User: I want to learn what makes a nanobody better against the phosphopantetheine-binding protein from Herbaspirillum. Residues are numbered sequentially along each chain.
Target: MEWINIINEVVPYTMGGARNGVKLTGEEESFYDVGLDSLDVAALSVYLCEVLAVPPSVERNGDLGNIADMIAFLDQHAVRRNLTVPQIRALLD
Starting nanobody: QVQLVESGGGLVQAEGSLRLSCLVSGDTSRANSLGWYRQAPGKQREFVARIFRSGLKFYADSVRGRFTISKDNSKKTLYLQMGSLQPEDTAVYYCRLWDLEPYWGQGTQVTVSS

Folding the sequences together gives this model.
């Protein structure tokens, strides 16, 4: 599953993502451009790290508002791969 | 397999405090967030608190400011510190682990008398 698709499964768990019905096409530069705020991006990072089992030792505290930077971070550090939509939901619900 | 064992429940007077523990054993290499649910007689099980691997904590509105979730990774133990307890907090409290499938403990009874 491509990173954009995984991110789109997780975005609705953020307050802004759920409220605004945010869905990324892959053409966007910044999460802020699609109506997410800094708290939404922080929550998104936490949820993605949880789902993908990113080690706590490398979890970033910085601003990953640039979508390409988020994808690069996940691609570098994700441990849990090849997740299905039901599995992503089981980890967050 | 993962096993969750709750302890620390009991009878406590209103406005009192109690600390619940949940010992996590087995293969926890996929361990994600841990949390607490509760179920009062005749009611649906309800969410109480969750702590993510990052340390981010979520609480039900009914317990915010009175309960504190925490964990000790070295002891593989999840905690729920409950303060300012009221009779409506009476329930069986369940530990939950979020994995590709949910894991639940057997529950521990908390009874708050007036």
């Amino acid at each position: 599953m491509e990173w954009i698709n995984i991110i789109n499964e997780v975005v609705p768990y953020t307050m802004g993502g759920a409220r605004n019905g945010v869905k990324l096409t892959g053409e966007e530069e910044s999460f802020y451009d699609v109506g997410l705020d800094s708290l939404d991006v922080a929550a998104l990072s936490v949820y993605l790290c949880e789902v993908l089992a990113v080690p706590p030792s490398v979890e970033r505290n910085g601003d990953l508002g640039n979508i390409a930077d988020m994808i690069a971070f996940l691609d570098q550090h994700a441990v849990r791969r090849n997740l299905t939509v039901p599995q992503i939901r089981a980890l967050l619900d | 397999q993962v096993q969750l064992v709750e302890s620390g429940g009991g009878l406590v007077q209103a406005e009192g405090s109690l600390r619940l523990s949940c010992l996590v054993s087995g293969d926890t290499s996929r361990a994600n967030s841990l949390g607490w649910y509760r179920q009062a007689p005749g009611k649906q099980r309800e969410f109480v608190a969750r702590i993510f691997r990052s340390g981010l904590k979520f609480y039900a509105d009914s317990v915010r400011g009175r309960f504190t979730i925490s964990k000790d990774n070295s002891k593989k133990t999840l905690y729920l510190q409950m303060g300012s307890l009221q009779p409506e907090d009476t329930a069986v409290y369940y530990c939950r682990l979020w994995d590709l499938e949910p894991y639940w403990g057997q529950g521990t009874q908390v009874t708050v008398s007036s």
How does the starting design sit?

Expert: It is modelled against two stretches of the target: a helix carrying Val46, Tyr47 and Glu50, and the tail end from Gln87 to Asp93. From the binder's CDR2, Phe52 covers Val46, Tyr47 and Glu50, Phe58 lies on Tyr47, and the Arg50 side chain hydrogen-bonds to the backbone of Leu91 and Leu92. In CDR1, Asn32 and Ser33 meet Glu50. In CDR3, Trp98 and Leu100 rest on Leu91, while Arg96 bonds to the backbone of Asp93. Nothing here is measured in a lab: the structures are computed, and each effect is called from a prediction model's own score for the interface.

User: What are phenylalanine 58 to asparagine and leucine 100 to glycine, made together, predicted to do to affinity for the target?

Expert: Reduce it, by a large predicted margin, so the starting design stays the best design so far. Phe58 sits on the target's Tyr47, and Leu100 on Gln87 and Leu91. The mutant gets no reliable placement, so its new contacts can't be read. A likely reason is lost greasy surface at both sites, but the pair doesn't show which edit matters more.

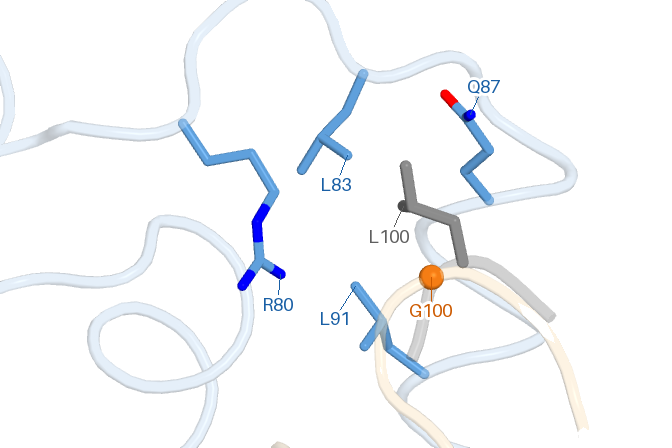
Leucine 100 to glycine, with the old side chain in gray, the new one in orange and the target's Arg80, Leu83, Gln87 and Leu91 in blue. Each close-up shows one of several predicted models, with close polar atoms joined by dashes; only those that persist from model to model count as bonds in the text.

User: Is the tryptophan 98 to serine mutant predicted to bind the target less or more avidly than the best design so far?

Expert: Far less avidly, by prediction; the start is kept. Trp98 lies on the target's Leu91, and its side chain hydrogen-bonds to the backbone of Asp93. With serine the model finds no trustworthy pose. Serine is much smaller, which probably costs the cover over Leu91, and this edit is alone, so the drop belongs to it.

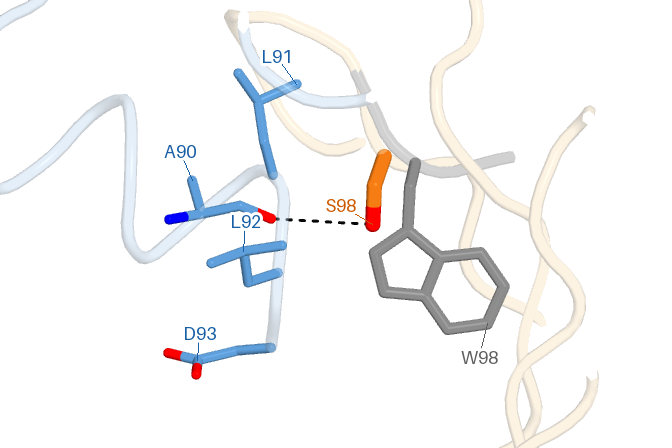
Tryptophan 98 to serine, beside the target's Ala90, Leu91, Leu92 and Asp93.

User: Does the mutant with phenylalanine 52 to histidine and aspartate 99 to asparagine bind more tightly than the best design so far, as predicted?

Expert: No; predicted binding is much weaker, and the start remains the reference. Phe52 spreads over the target's Val46, Tyr47 and Glu50, whereas Asp99 only grazes Arg80, Ala90 and Leu91. The mutant's pose is too uncertain to interpret. Histidine is aromatic but more polar, perhaps a poorer partner for Val46 and Tyr47; the role of the asparagine stays open.

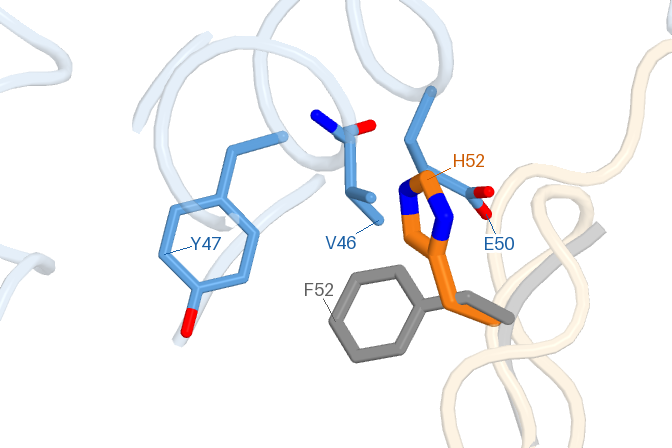
Phenylalanine 52 to histidine, laid onto the earlier design's pose, near the target's Val46, Tyr47 and Glu50.

User: Should I prioritize serine 33 to glutamate with phenylalanine 52 to threonine when choosing which binders to make?

Expert: No, deprioritize it; binding is predicted to fall sharply, and the start is still the one to build on. Ser33 hydrogen-bonds to the target's Glu50 through both backbone and side chain, and Phe52 covers the same helix. No dependable pose emerges for the mutant. Glutamate would bring a negative charge towards Glu50, and threonine offers less surface than phenylalanine; either could contribute.

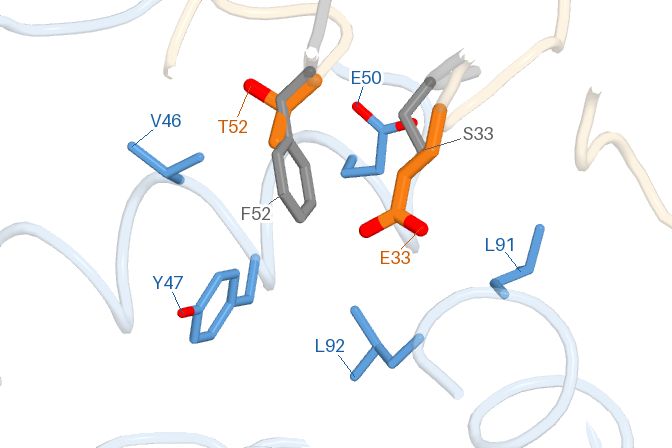
Serine 33 to glutamate and phenylalanine 52 to threonine, laid onto the earlier design's pose, with the target's Val46, Tyr47, Glu50, Leu91 and Leu92.

User: How would you describe the predicted impact on binding of phenylalanine 58 to leucine, tryptophan 98 to leucine and leucine 100 to isoleucine together?

Expert: Negative, most likely, and strongly so; the start is retained. These residues lie on the target's Tyr47 (Phe58), Leu91 (Trp98) and Gln87 with Leu91 (Leu100). All three replacements are greasy, yet the model can't settle the mutant on the target. Losing two aromatic rings, along with Trp98's bond to the Asp93 backbone, may be the cause, though the edits can't be separated.

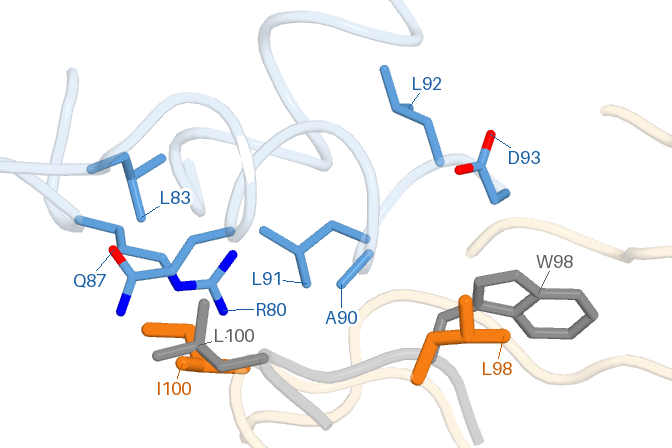
Tryptophan 98 to leucine and leucine 100 to isoleucine, with the target's Arg80, Leu83, Gln87, Ala90, Leu91, Leu92 and Asp93.

User: Would arginine 96 to threonine help or hurt the predicted interaction with the target?

Expert: Hurt, and badly, by prediction; the start stays in place. The Arg96 side chain hydrogen-bonds to the backbone of the target's Asp93. Threonine is shorter and uncharged, so it probably can't replace that contact beside an acidic residue. The mutant's own pose is unclear, but this is a single edit, so the loss is its own.

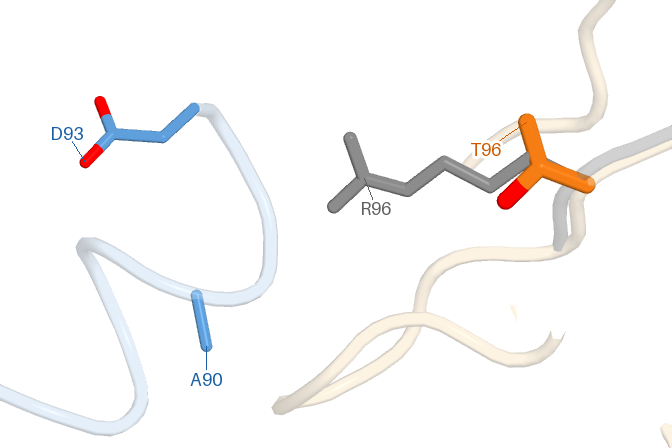
Arginine 96 to threonine, laid onto the earlier design's pose, beside the target's Ala90 and Asp93.

User: What are phenylalanine 52 to aspartate, arginine 53 to lysine and serine 54 to threonine predicted to do to affinity as a set?

Expert: Reduce it greatly, on the model's account, so the start carries on. Phe52 lies on the target's Val46, Tyr47 and Glu50; Arg53 touches Glu50 and Pro56 and bonds to the Val54 backbone; Ser54 rests on Val46. The mutant has no pose worth reading. Aspartate puts a negative charge where a ring met greasy residues and Glu50, a plausible culprit that the set doesn't isolate.

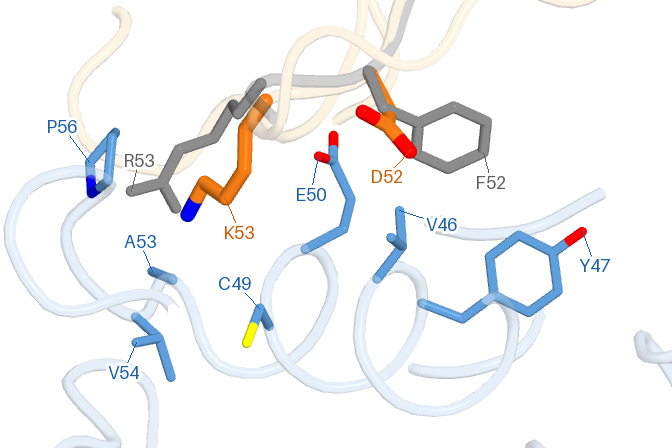
Phenylalanine 52 to aspartate and arginine 53 to lysine, laid onto the earlier design's pose, with the target's Val46, Tyr47, Cys49, Glu50, Ala53, Val54 and Pro56.

User: Is the arginine 30 to serine mutant predicted to bind the target less or more avidly than the best design so far?

Expert: More avidly, by prediction, and it becomes the best design so far. In CDR1, Arg30 has a backbone hydrogen bond to the target's Arg80; Ser30 makes no lasting contact at all. Contacts alone therefore don't explain the gain. Removing a positive charge from the neighbourhood of Arg80 may help, but that is only an inference.

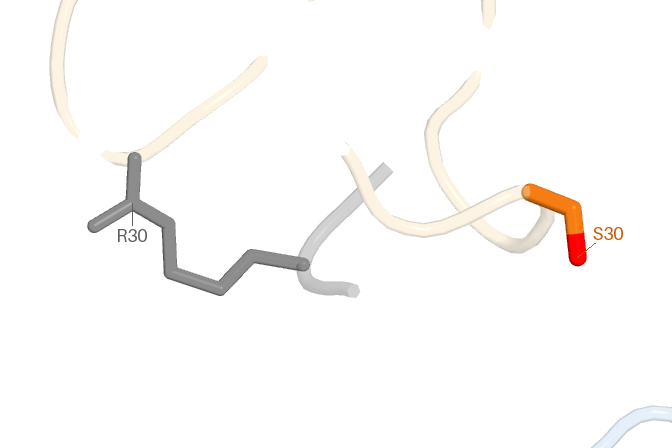
Arginine 30 to serine, with the old binder laid onto the new pose and no target residue close enough to be drawn.

User: Starting from that serine 30 design, does the mutant with leucine 56 to threonine, tryptophan 98 to serine and aspartate 99 to glycine bind more tightly in prediction?

Expert: No; binding is predicted to be weaker, and the serine 30 design is kept. Thr56 still rests on the target's Val46, and Ser98 keeps a bond to the Asp93 backbone but leaves Leu91. Asp99 had formed a salt bridge with Arg80; Gly99 has only a backbone-to-backbone bond with Ala90. The binder also shifts, and Arg50 loses its bond to the Leu91 backbone. The lost charge pair may matter, but three edits are mixed here.

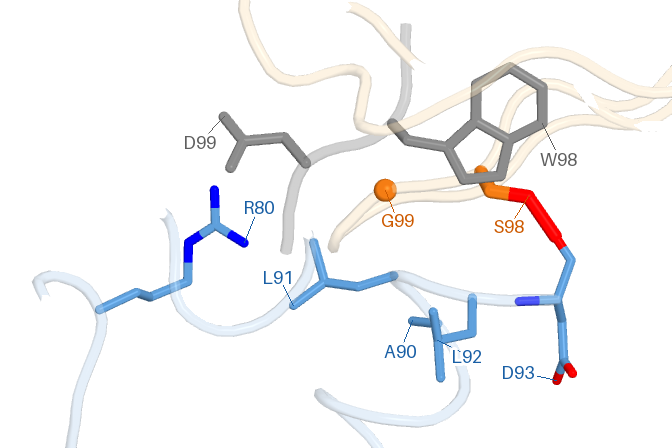
Tryptophan 98 to serine and aspartate 99 to glycine, near the target's Arg80, Ala90, Leu91, Leu92 and Asp93.

User: Should I prioritize arginine 50 to proline, leucine 56 to alanine and tryptophan 98 to leucine when choosing which binders to make?

Expert: No, deprioritize them; predicted binding falls steeply, and the serine 30 design holds. Arg50 bonds to the backbone of the target's Leu91 and Leu92, Leu56 touches Val46, and Trp98 covers Leu91 and bonds to the Asp93 backbone. The mutant can't be placed with confidence. Proline has no polar side chain to replace arginine's bonds, a likely part of the loss, though not a proven one.

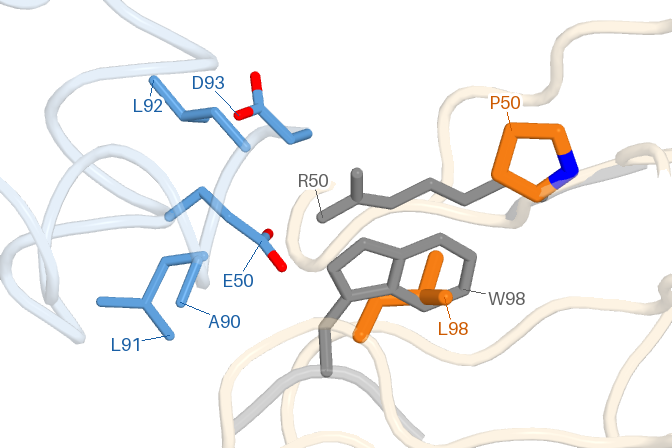
Arginine 50 to proline and tryptophan 98 to leucine, laid onto the earlier design's pose, with the target's Glu50, Ala90, Leu91, Leu92 and Asp93.

User: How would you describe the predicted impact of arginine 96 to leucine plus leucine 100 to asparagine?

Expert: Negative, most likely, and large; the serine 30 design remains the best. Arg96 bonds to the backbone of the target's Asp93, while Leu100 lies against Arg80, Gln87 and Leu91. No firm pose is available for the mutant. The edits seem to swap the chemistry the wrong way round, greasy for charged and polar for greasy, but their shares are unknown.

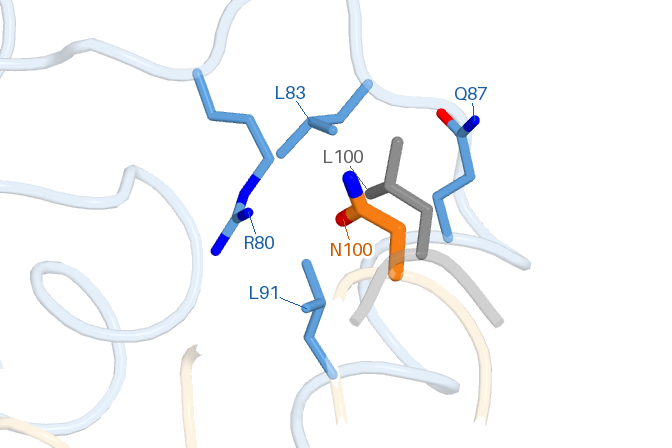
Leucine 100 to asparagine, laid onto the earlier design's pose, with the target's Arg80, Leu83, Gln87 and Leu91.

User: Would aspartate 99 to threonine help or hurt the predicted interaction?

Expert: Hurt, according to the prediction, so the serine 30 design is unchanged. Asp99 forms a salt bridge with the target's Arg80, and Thr99 merely brushes Ala90 and Leu91. Threonine has no charge to offer Arg80, which probably accounts for the loss, since nothing else is edited.

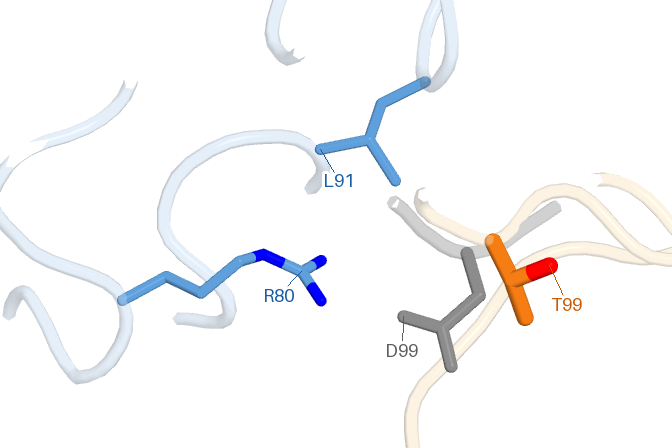
Aspartate 99 to threonine, beside the target's Arg80 and Leu91.

User: What are asparagine 32 to isoleucine, leucine 56 to serine and tryptophan 98 to serine predicted to do to affinity together?

Expert: Raise it, by prediction, and all three edits are carried forward with serine 30. Ile32 now lies on the target's Val51 and Leu91, where Asn32 had no steady contact. Ser56 barely reaches Val46, and Ser98 bonds to the Leu91 backbone. The binder shifts, bringing its Tyr37 to Asp93 and an Arg50 bond to Tyr47. Greasy isoleucine suits Val51 and Leu91, a reasonable partial explanation, but no edit is tested alone on this background.

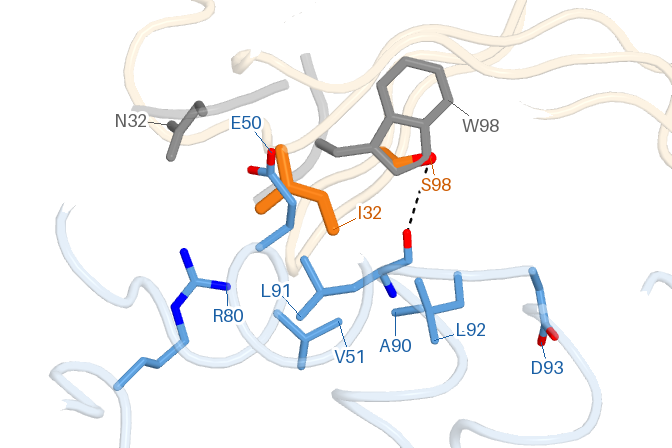
Asparagine 32 to isoleucine and tryptophan 98 to serine, with the target's Glu50, Val51, Arg80, Ala90, Leu91, Leu92 and Asp93.

User: Is the serine 54 to aspartate mutant predicted to bind less or more avidly than this new best design so far?

Expert: About equally avidly, by prediction, so serine 54 is kept. Ser54 hydrogen-bonds to the target's Glu50 through backbone and side chain. Asp54 instead places a negative charge close to that negative residue, though Ile32 gains contact with Glu50. That gain may offset the poorer charge match.

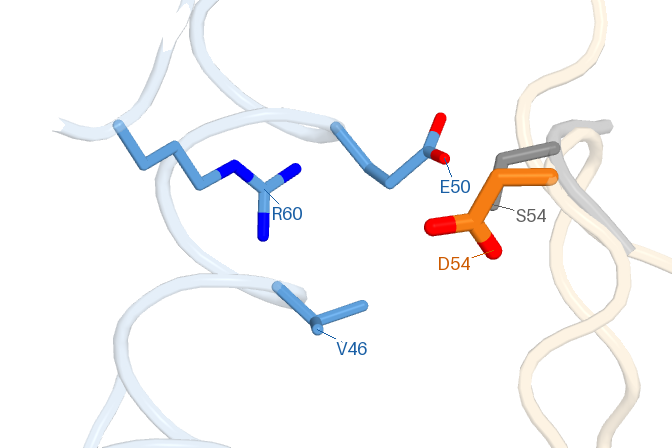
Serine 54 to aspartate, near the target's Val46, Glu50 and Arg60.

User: Does the leucine 100 to glycine mutant, with no other edit this time, bind more tightly than the best design so far in prediction?

Expert: No; predicted binding is far weaker, and leucine 100 stays. Leu100 lies on the target's Gln87 and Leu91, whereas Gly100 just skims Ala90 and Leu91, and the pose moves. Glycine has no side chain to fill that space, which likely explains the drop.

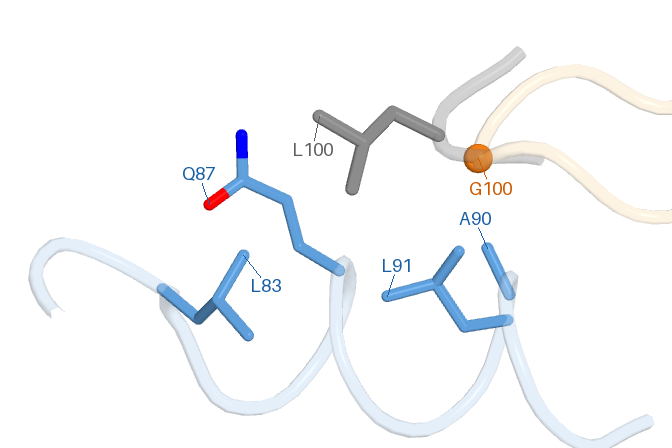
Leucine 100 to glycine as a single edit, with the target's Leu83, Gln87, Ala90 and Leu91.

User: Should I prioritize arginine 96 to lysine with serine 98 to glutamate when choosing which binders to make?

Expert: Yes, prioritize the pair; binding is predicted to rise, and both edits are carried forward. Lys96 bonds to the backbone of the target's Ala90 and Asp93, where Arg96 bonded to Ala90's and lay on Asp93. Glu98 rests on Leu91 instead of bonding to its backbone. Arg50 also gains contact with Leu92. Lysine keeps the positive charge near Asp93, which probably helps, but the pair doesn't divide the credit.

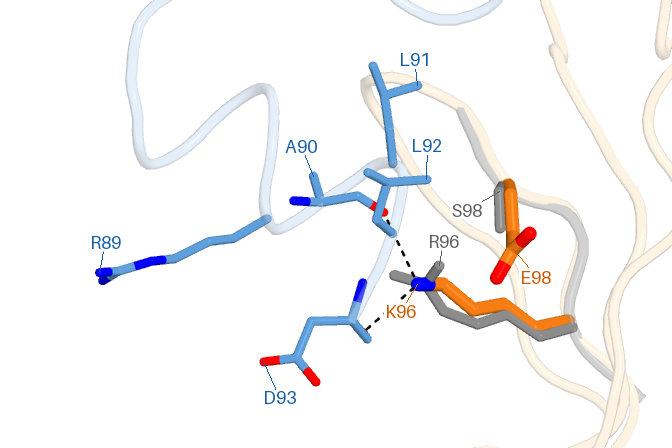
Arginine 96 to lysine and serine 98 to glutamate, with the target's Arg89, Ala90, Leu91, Leu92 and Asp93.

User: Which design ends up best overall?

Expert: That last mutant, predicted to be far better than the start. It carries serine 30, isoleucine 32, serine 56, lysine 96 and glutamate 98.
Best design: QVQLVESGGGLVQAEGSLRLSCLVSGDTSSAISLGWYRQAPGKQREFVARIFRSGSKFYADSVRGRFTISKDNSKKTLYLQMGSLQPEDTAVYYCKLEDLEPYWGQGTQVTVSS

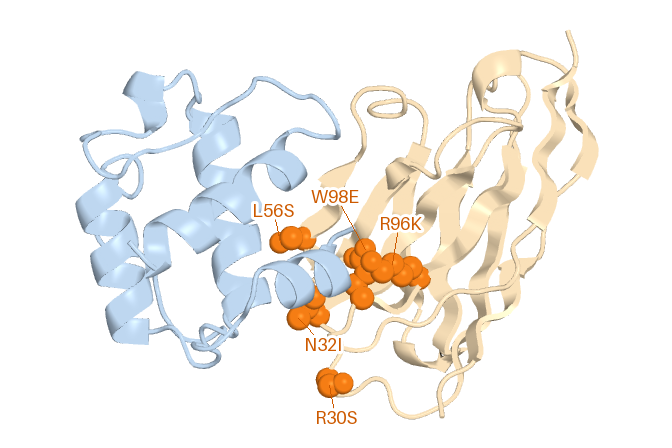
The whole final complex, target in pale blue and binder in pale orange, with the side chains that differ from the start as orange spheres.

User: So what does this target want from a binder?

Expert: The predictions favor greasy side chains over the target's greasy patches, and polar or charged ones at its tail. Leucine at 100 has the clearest support: glycine alone is predicted to be very costly, and isoleucine and asparagine fail in company. Keep phenylalanine at 52 and 58, against Val46 and Tyr47; every replacement tried there fails, though always alongside other edits. Isoleucine at 32 fits Val51 and Leu91, with its credit shared.

At 96, keep a positive charge for the tail: threonine alone fails badly, leucine fails in company, and lysine succeeds in a pair. Arginine 50 also looks worth keeping, since it reaches Tyr47 and Leu92, and proline appears only in a failing set. Position 98 depends on its surroundings: serine is poor in the start but acceptable after other changes, and glutamate works beside lysine 96. Position 56 accepts serine in a successful set, so leucine isn't essential there.

Avoid arginine at 30, where serine alone is predicted to do better. Be wary of negative charge facing Glu50: aspartate at 54 gains nothing, and glutamate at 33 sits in a failing pair. Aspartate 99 is safest left alone, as threonine there is predicted to weaken binding, though that was seen before the binder shifted.